Substitutions in a minibinder against a HIT domain-containing protein

The target is a HIT domain-containing protein from Mesangiospermae.

Target sequence: MASRYISRLARVSSHLSPNPLMASEKEAALAAAPPSDSPTIFDKIIKKEIPSAVVFEDDKVLAFRDISPQAPTHILIIPKVKDGLSGLSKAEERHCEILGRLLYTAKLVAKQEGLEDGFRIVINDGPSGCQSVYHLHIHLLGGRQMNWPPG

Starting binder, the first template: GNKAKKALERFIKVRADKATEQVAMQKKISEGEKKKLRKEIKEIVKELLEERFPEILKKLEKGDASAITYEDLYLFAFELRKRVKELQ

Predicted structure:
């Protein structure tokens, strides 16, 4: 019983692997650096130092396609300023405005992507949530039937 | 040596498997078509390593896959997706 559950968790989304030979999202998340204010690859994407497929950008939010999509539409939505938001669990009341902007951006991007039949958003937090980049991000997933339960 | 050969073979396999599954997610393709596509993508991975990512190839030839950074993988994945889209 527990082994089947662990096997399903190992198939949860992953975009980053510190070891290039790792095959699963769980392995990537377990190998990820601890949460910190240190730069991540998202900082380079925000600064345009490496290429990305941007689909939305304003002064506070950036949305770009996941390089390893888990659905026909898979977009990451991030705050451009980390402000201590290495993950959702680090949010404070003062962050409600940016959190609201991130959710609203997900709605706008879903419309732009033609997801009228529905979509899913996911925020992974911490190792058990399979977070692999410690810069808060929303996964927008769509373009197929989403399964229930998630994960 | 043998460690280097295994590291290179695994890199090629993992990258090609991931890219093949991404195409299959976007399109309904048969298992035979998927197998053929995986073989074609493996060749593209080898070409990209030699043509655009000699630093990754050098790390793999030393058998030191752990020296490959996430940035290396991200840039590789970005270029691979461009090449795979050109197949379609």
């Amino acid at each position: 019983m527990a082994s089947r559950y662990i096997s399903r968790l190992a198939r949860v989304s992953s975009h980053l692997s510190p070891n290039p030979l790792m095959a699963s999202e769980k392995e990537a998340a377990l190998a990820a650096a601890p949460p910190s204010d240190s730069p991540t690859i998202f900082d380079k994407i925000i600064k345009k130092e490496i290429p990305s497929a941007v689909v939305f950008e304003d002064d506070k939010v950036l949305a770009f396609r996941d390089i390893s999509p888990q659905a026909p539409t898979h977009i990451l939505i991030i705050p451009k300023v980390k402000d201590g938001l290495s993950g959702l669990s680090k949010a404070e009341e003062r962050h409600c405005e940016i959190l609201g902007r991130l959710l609203y951006t997900a709605k706008l991007v879903a419309k732009q992507e033609g997801l009228e039949d529905g979509f899913r958003i996911v925020i992974n937090d911490g190792p058990s949530g399979c977070q692999s980049v410690y810069h808060l991000h929303i996964h927008l997933l769509g373009g197929r039937q989403m399964n229930w339960p998630p994960g | 040596g043998n460690k280097a050969k295994k590291a290179l073979e695994r890199f090629i396999k993992v990258r090609a498997d991931k890219a093949t599954e991404q195409v299959a997610m976007q399109k309904k393709i048969s298992e035979g078509e998927k197998k053929k596509l995986r073989k074609e993508i493996k060749e593209i991975v080898k070409e990209l390593l030699e043509e655009r990512f000699p630093e990754i190839l050098k790390k793999l030839e030393k058998g030191d896959a752990s020296a490959i950074t996430y940035e290396d993988l991200y840039l590789f994945a970005f270029e691979l997706r461009k090449r795979v889209k050109e197949l379609q």

All complexes are modeled and all binding outcomes predicted, with nothing measured.

Variant 1 is M25E+L73I+A77W. Binder M25 rests on target P69, Q70, A71 and P72, L73 grazes target P20, and A77 meets target I67. With these substitutions, predicted binding gets far worse. No reliable pose emerges, so contacts cannot say whether the new charge, the added bulk or something else is responsible.

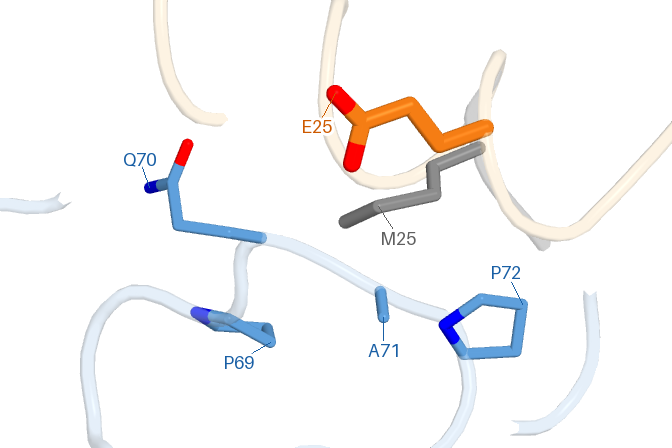
M25E by target P69 to P72, overlaid on the earlier pose, with the old side chain gray, the new orange and target residues blue. Throughout, dashed lines are the polar contacts of just the one model drawn; a bond that most other predictions lack is treated as absent in the text.

Variant 2 is Y70L+E71K+L73F. Binder Y70 contacts target I41, E71 forms a salt bridge with target K44, and L73 skims target P20. The model says this set likely diminishes binding. L70 keeps target I41 and F73 reaches target L21, but K71 puts lysine against lysine, a plausible cost.

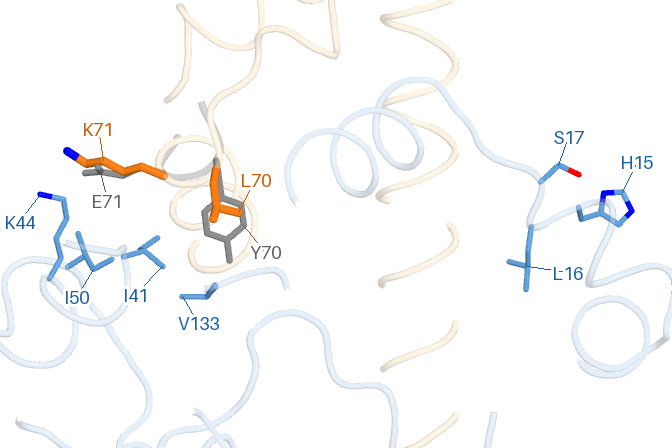
E71K and Y70L near target I41, K44 and I50.

Variant 3 is R10V+I68L, where R10 lies against target L21 and I68 against target P20. Prediction places it about level with the template. V10 keeps its partner while L68 disengages. In the shifted pose, binder F11 and R15 pick up target L21, perhaps compensating.

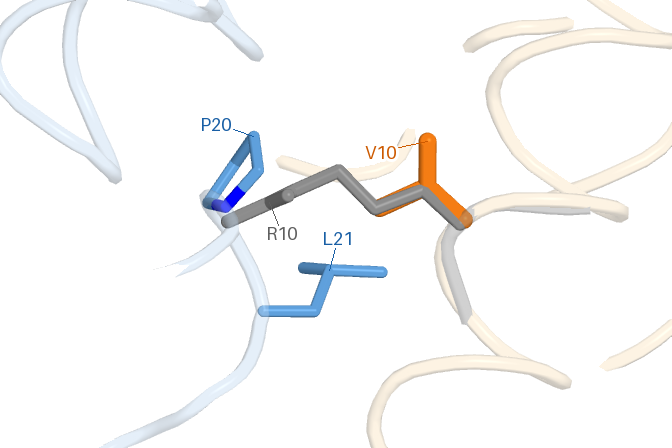
R10V by target P20 and L21, with the old binder overlaid on the new pose.

Variant 4 makes one change in helix 4, F78W, where F78 sits on target P51, S52 and I67. The predicted outcome is an improvement. W78 keeps those partners and adds target A53, although binder I68 leaves target P20. The larger indole probably covers this loop surface more fully. This variant becomes the template.

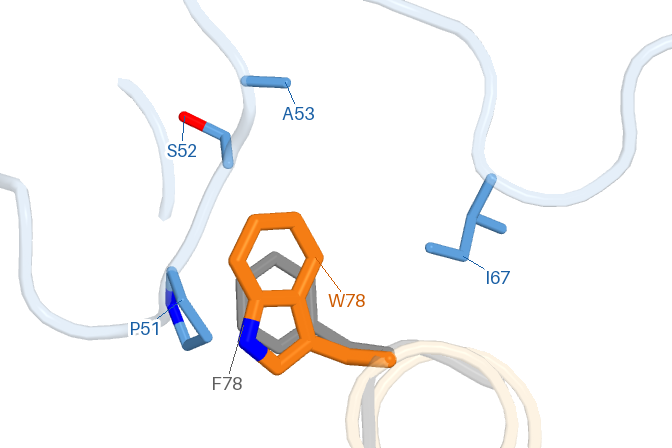
F78W by target P51, S52, A53 and I67, with the old binder overlaid on the new pose.

Variant 5 is Q26H+A77L. Q26, in helix 1, hydrogen-bonds to the backbone of target P72, and A77 touches target I67. The modeled interaction gains strength over the template. H26 now leans on the proline, L77 meets the isoleucine, and binder Q22 gains a hydrogen bond to target S68. Fuller nonpolar packing may help, though neither substitution is isolated. Both carry forward.

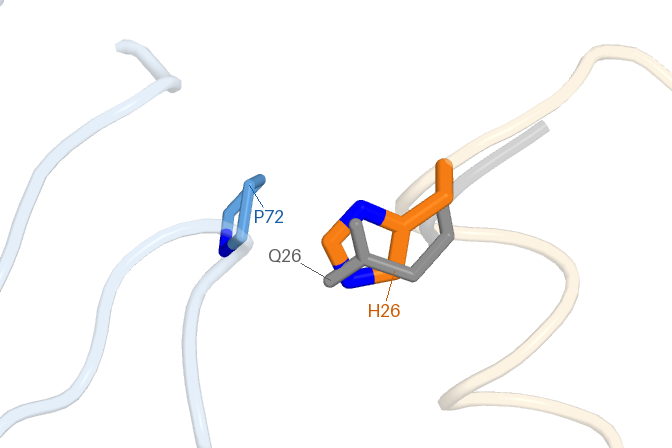
Q26H beside target P72.

Variant 6 is R15A+E71Y. R15 brushes target P20 and M22, while E71 pairs with target K44. Here, predicted binding gets worse. A15 has no lasting contact. Y71 touches target I41 and K44 and hydrogen-bonds to the I41 backbone, which apparently does not repay the lost salt bridge.

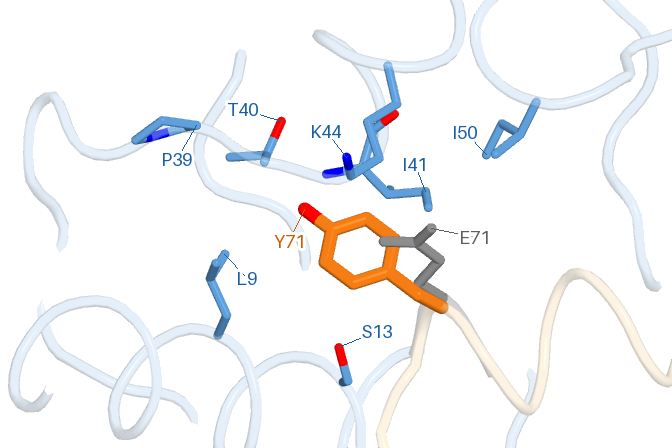
E71Y near target I41, K44 and I50.

Variant 7 is F11Y+L60M+L77F. F11 rests on target P20, L60 in helix 3 has no stable partner, and L77 contacts target I67. According to the model, binding likely diminishes sharply. Y11 only grazes target L9 and L21, M60 reaches target I6 and L9, and F77 stays on target I67. Binder W78 loses target A53, perhaps displaced by the neighboring ring.

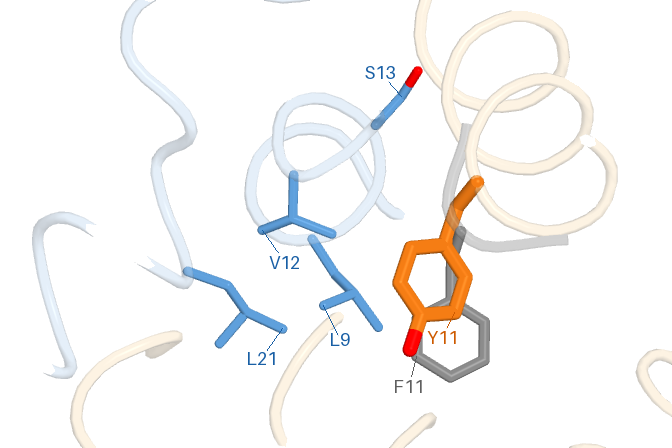
F11Y near target L9 and L21, with the old binder overlaid on the new pose.

Variant 8 is A65R+E71K. Loop residue A65 touches target L21, and E71 bridges to target K44. Computed binding falls below the template's. R65 merely skims target N19 and P20, while K71 sits against target I41 and K44. Repulsion between the lysines is a likely cause.

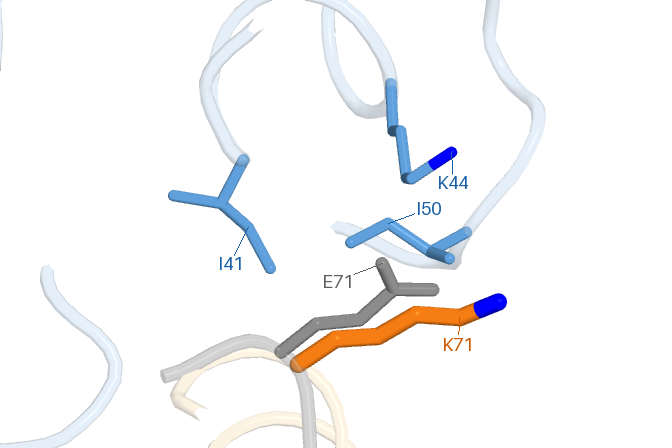
E71K among target I41, K44 and I50.

Variant 9 introduces F11Y+L77I, at residues contacting target P20 and I67, respectively. The expected result is a decline in binding. Y11 finds no stable partner, I77 retains target I67, and binder Q22 loses its bond to target S68. The tyrosine hydroxyl may suit the nonpolar loop poorly, or the β-branched isoleucine may fit the helix less well.

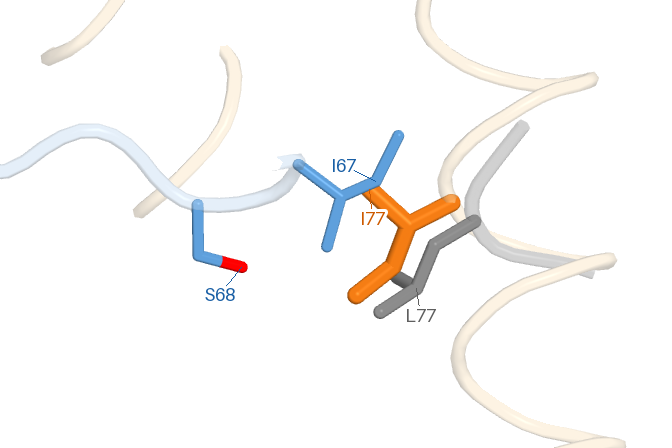
L77I beside target I67 and S68.

Variant 10 is A7W+Y70L. A7 grazes target L21, and Y70 spans target P18, I41 and V133. The predicted interaction roughly keeps the strength of the template, which stays. W7 only brushes target N19 and L21, and L70 holds target I41, suggesting that the tyrosine's wider reach is dispensable.

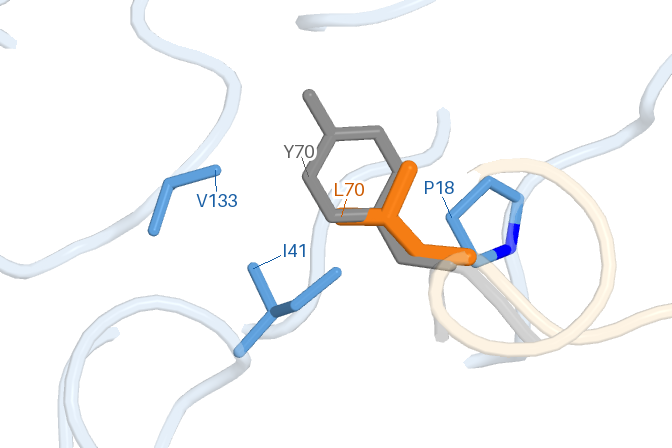
Y70L among target P18, I41 and V133.

Variant 11 is R10Y+H26Y. R10 touches target L21 and hydrogen-bonds to its backbone, while H26 lies on target P72. For this pair, modeled binding stays about where it was, and the template stands. Y10 moves to target M22, and Y26 adds a bond to the backbone of target P72. Gain and loss may cancel.

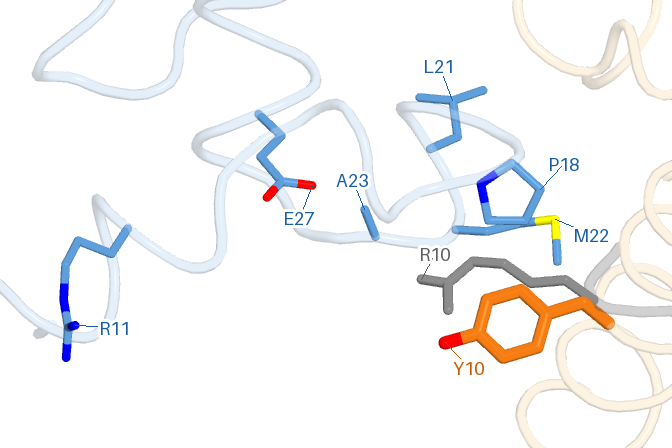
R10Y near target L21 and M22.

Variant 12 is F11L+L60S+L75I. F11 meets target P20, L60 has no regular partner, and L75 meets target I50. The model suggests weaker binding. L11 shifts to target L21 and M22, S60 remains unengaged, and I75 keeps target I50. Binder Y70 leaves target I41, possibly outweighing contacts gained around target P20 and L21.

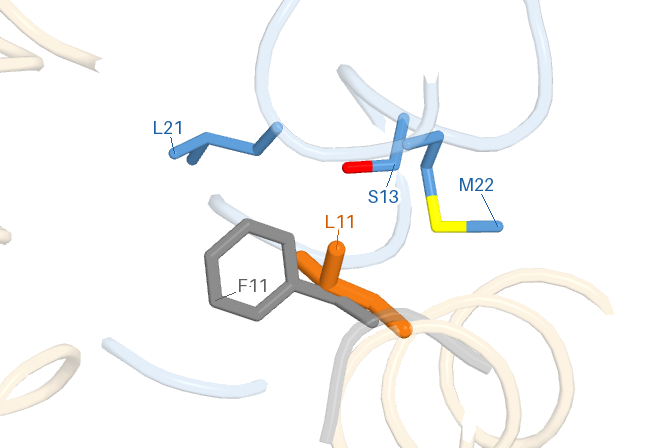
F11L near target L21 and M22, with the old binder overlaid on the new pose.

Variant 13 is R10Q+E71R, replacing the partners of target L21 and K44. Its predicted binding ranks below the template's. Q10 moves to target P20 without a backbone bond. R71 still touches target K44 but cannot form the salt bridge, which again seems to matter.

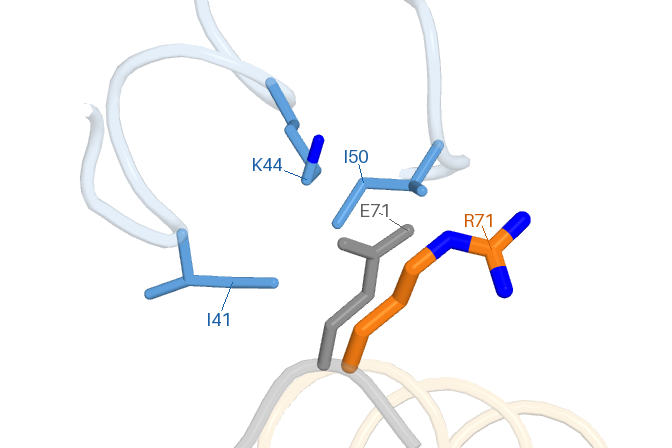
E71R among target I41, K44 and I50.

Variant 14 brings in R15Y+M25I+L73K. R15 skims target P20 and M22, M25 covers target Q70 to P72, and L73 now rests on target P20. The computed outcome is a decline. I25 keeps the same partners, Y15 and K73 have none, and binder Q22 switches its hydrogen bond from target S68 to the target I67 backbone. Losing nonpolar contact at binder position 73 may contribute.

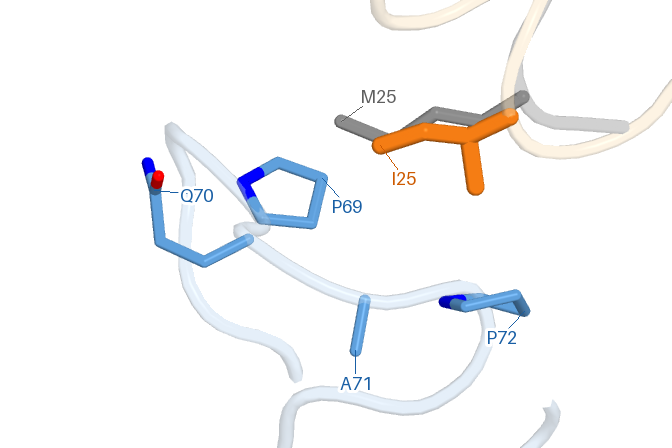
M25I beside target P69 to P72.

Variant 15 is F11Y+I68T+L75F. In this template F11 and I68 both touch target P20, and L75 touches target I50. The modeled interaction loses much of its strength. The binder adopts a different pose, with Y11 grazing target L16, T68 on target K26, and F75 on target I50 and P51. The added hydroxyls may loosen its hold on the target's P20 loop.

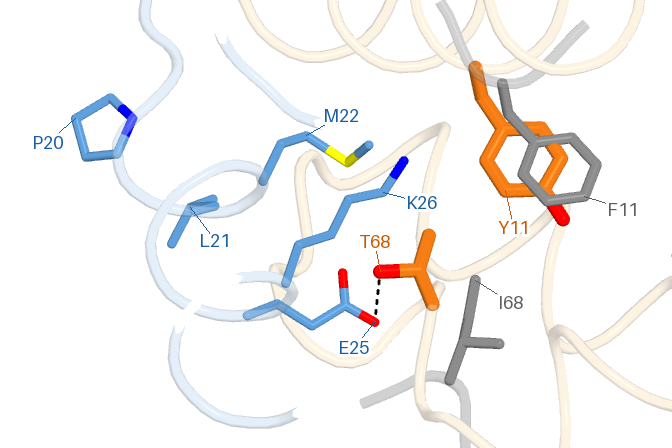
I68T and F11Y near target P20, L21 and K26.

Variant 16 is R10Q+A65V+L75M. R10 and A65 contact target L21, and L75 contacts target I50. Predicted binding stays roughly where it was, so the template is kept. Q10 touches target L21, V65 target P20, and M75 target I50 and P51. Preserved packing probably suffices without the arginine's hydrogen bond.

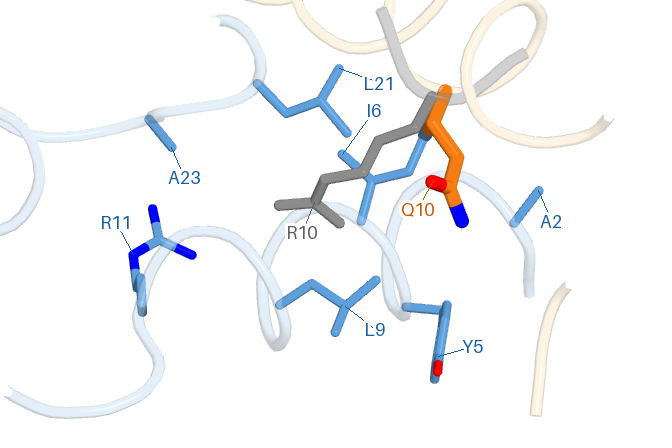
R10Q near target L9, R11 and L21.

Variant 17 is V14L+H26Y+Y74M. V14 brushes target L21 and M22, and H26 meets target P72. Y74 nestles among target I41, I45, I50 and I67 and hydrogen-bonds to the target P51 backbone. By the model's account, binding likely diminishes greatly. L14 grazes target M22, Y26 bonds to the target P72 backbone, and M74 keeps only target I41 and I67. Since H26Y is tolerated in variant 11, losing the ring and hydroxyl of Y74 is the likeliest cause.

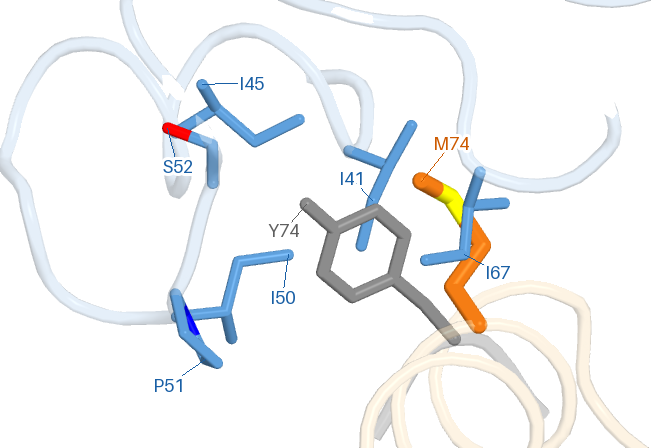
Y74M among target I41, I45, I50, P51 and I67.

Variant 18 is Y70V+D72E+L73H, all in helix 4. Y70 contacts target P18, I41 and V133, D72 has no lasting partner, and L73 touches target P20. Prediction places it above the template. V70 keeps target I41, E72 stays unengaged, and H73 settles on target L21, which binder R10 releases. Binder L75 gains target P51. The helix may seat better, but no single substitution can be credited. This variant becomes the template.

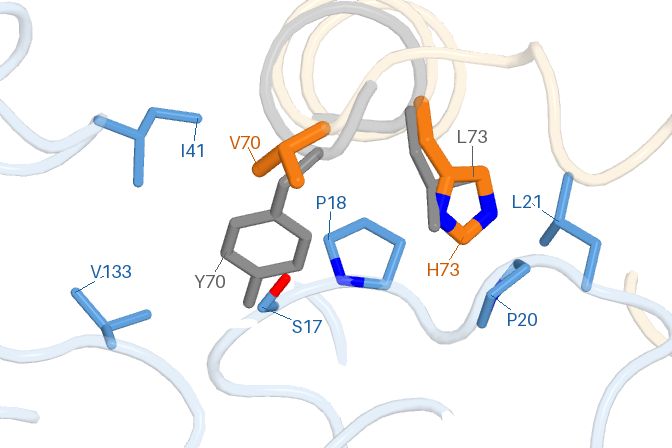
Y70V and L73H near target P20, L21 and I41.

Variant 19 applies V70A+E71Y to the partners of target I41 and K44. The predicted outcome is a steep decline. A70 scarcely reaches target I41, and Y71 lies on target K44 and I50 without a salt bridge. The losses of packing and charge pairing probably add up.

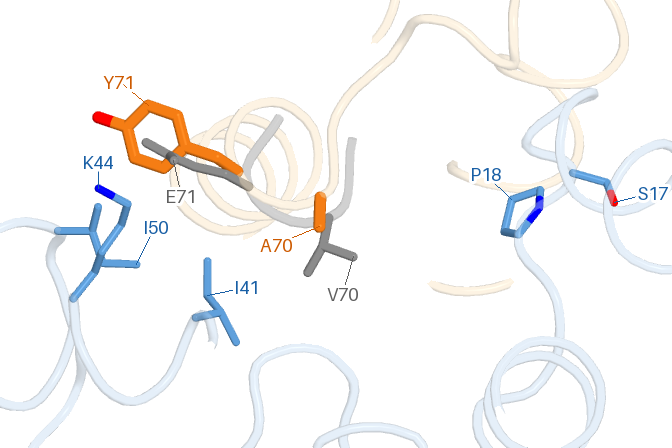
E71Y and V70A near target I41, K44 and I50.

The best design is variant 18, which carries Q26H+Y70V+D72E+L73H+A77L+F78W and is predicted to bind far better than the start.

Final sequence: GNKAKKALERFIKVRADKATEQVAMHKKISEGEKKKLRKEIKEIVKELLEERFPEILKKLEKGDASAITVEEHYLFLWELRKRVKELQ

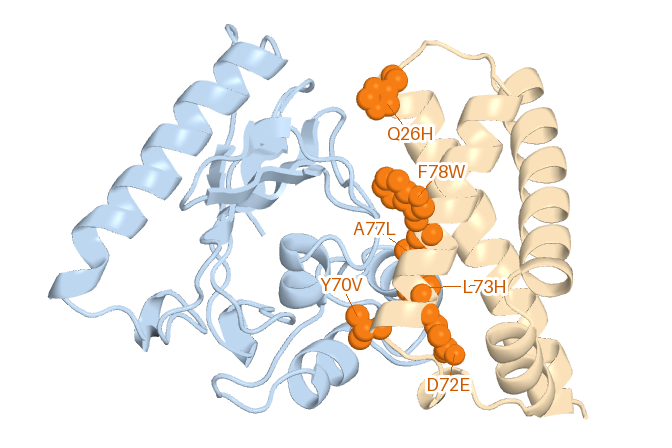
The final complex, with the target pale blue, the binder pale orange and the substituted side chains as orange spheres.

The predictions favor an interface centered on binder helix 4. Y74 offers a ring to the target's isoleucine cluster and a hydrogen bond to the target P51 backbone. W78, the only individually isolated gain, covers target P51 to A53 and I67. E71 supplies a negative charge opposite target K44. Around these, medium-sized nonpolar side chains suit binder positions 70, 75 and 77, facing target I41, I50 and I67. On the flanks, binder M25 and H26 cover the target loop around P72, while binder F11, R15, I68 and H73 gather on target L21. Binder position 10 tolerates varied side chains.

The predictions disfavor a positive or aromatic residue at binder position 71, methionine at 74, aromatics at 77, alanine at 70, and the replacements tried for F11 and M25. Each of these comes with other substitutions, so the cautions are inferences, strongest for E71 and F11, where different combinations repeatedly lower predicted binding.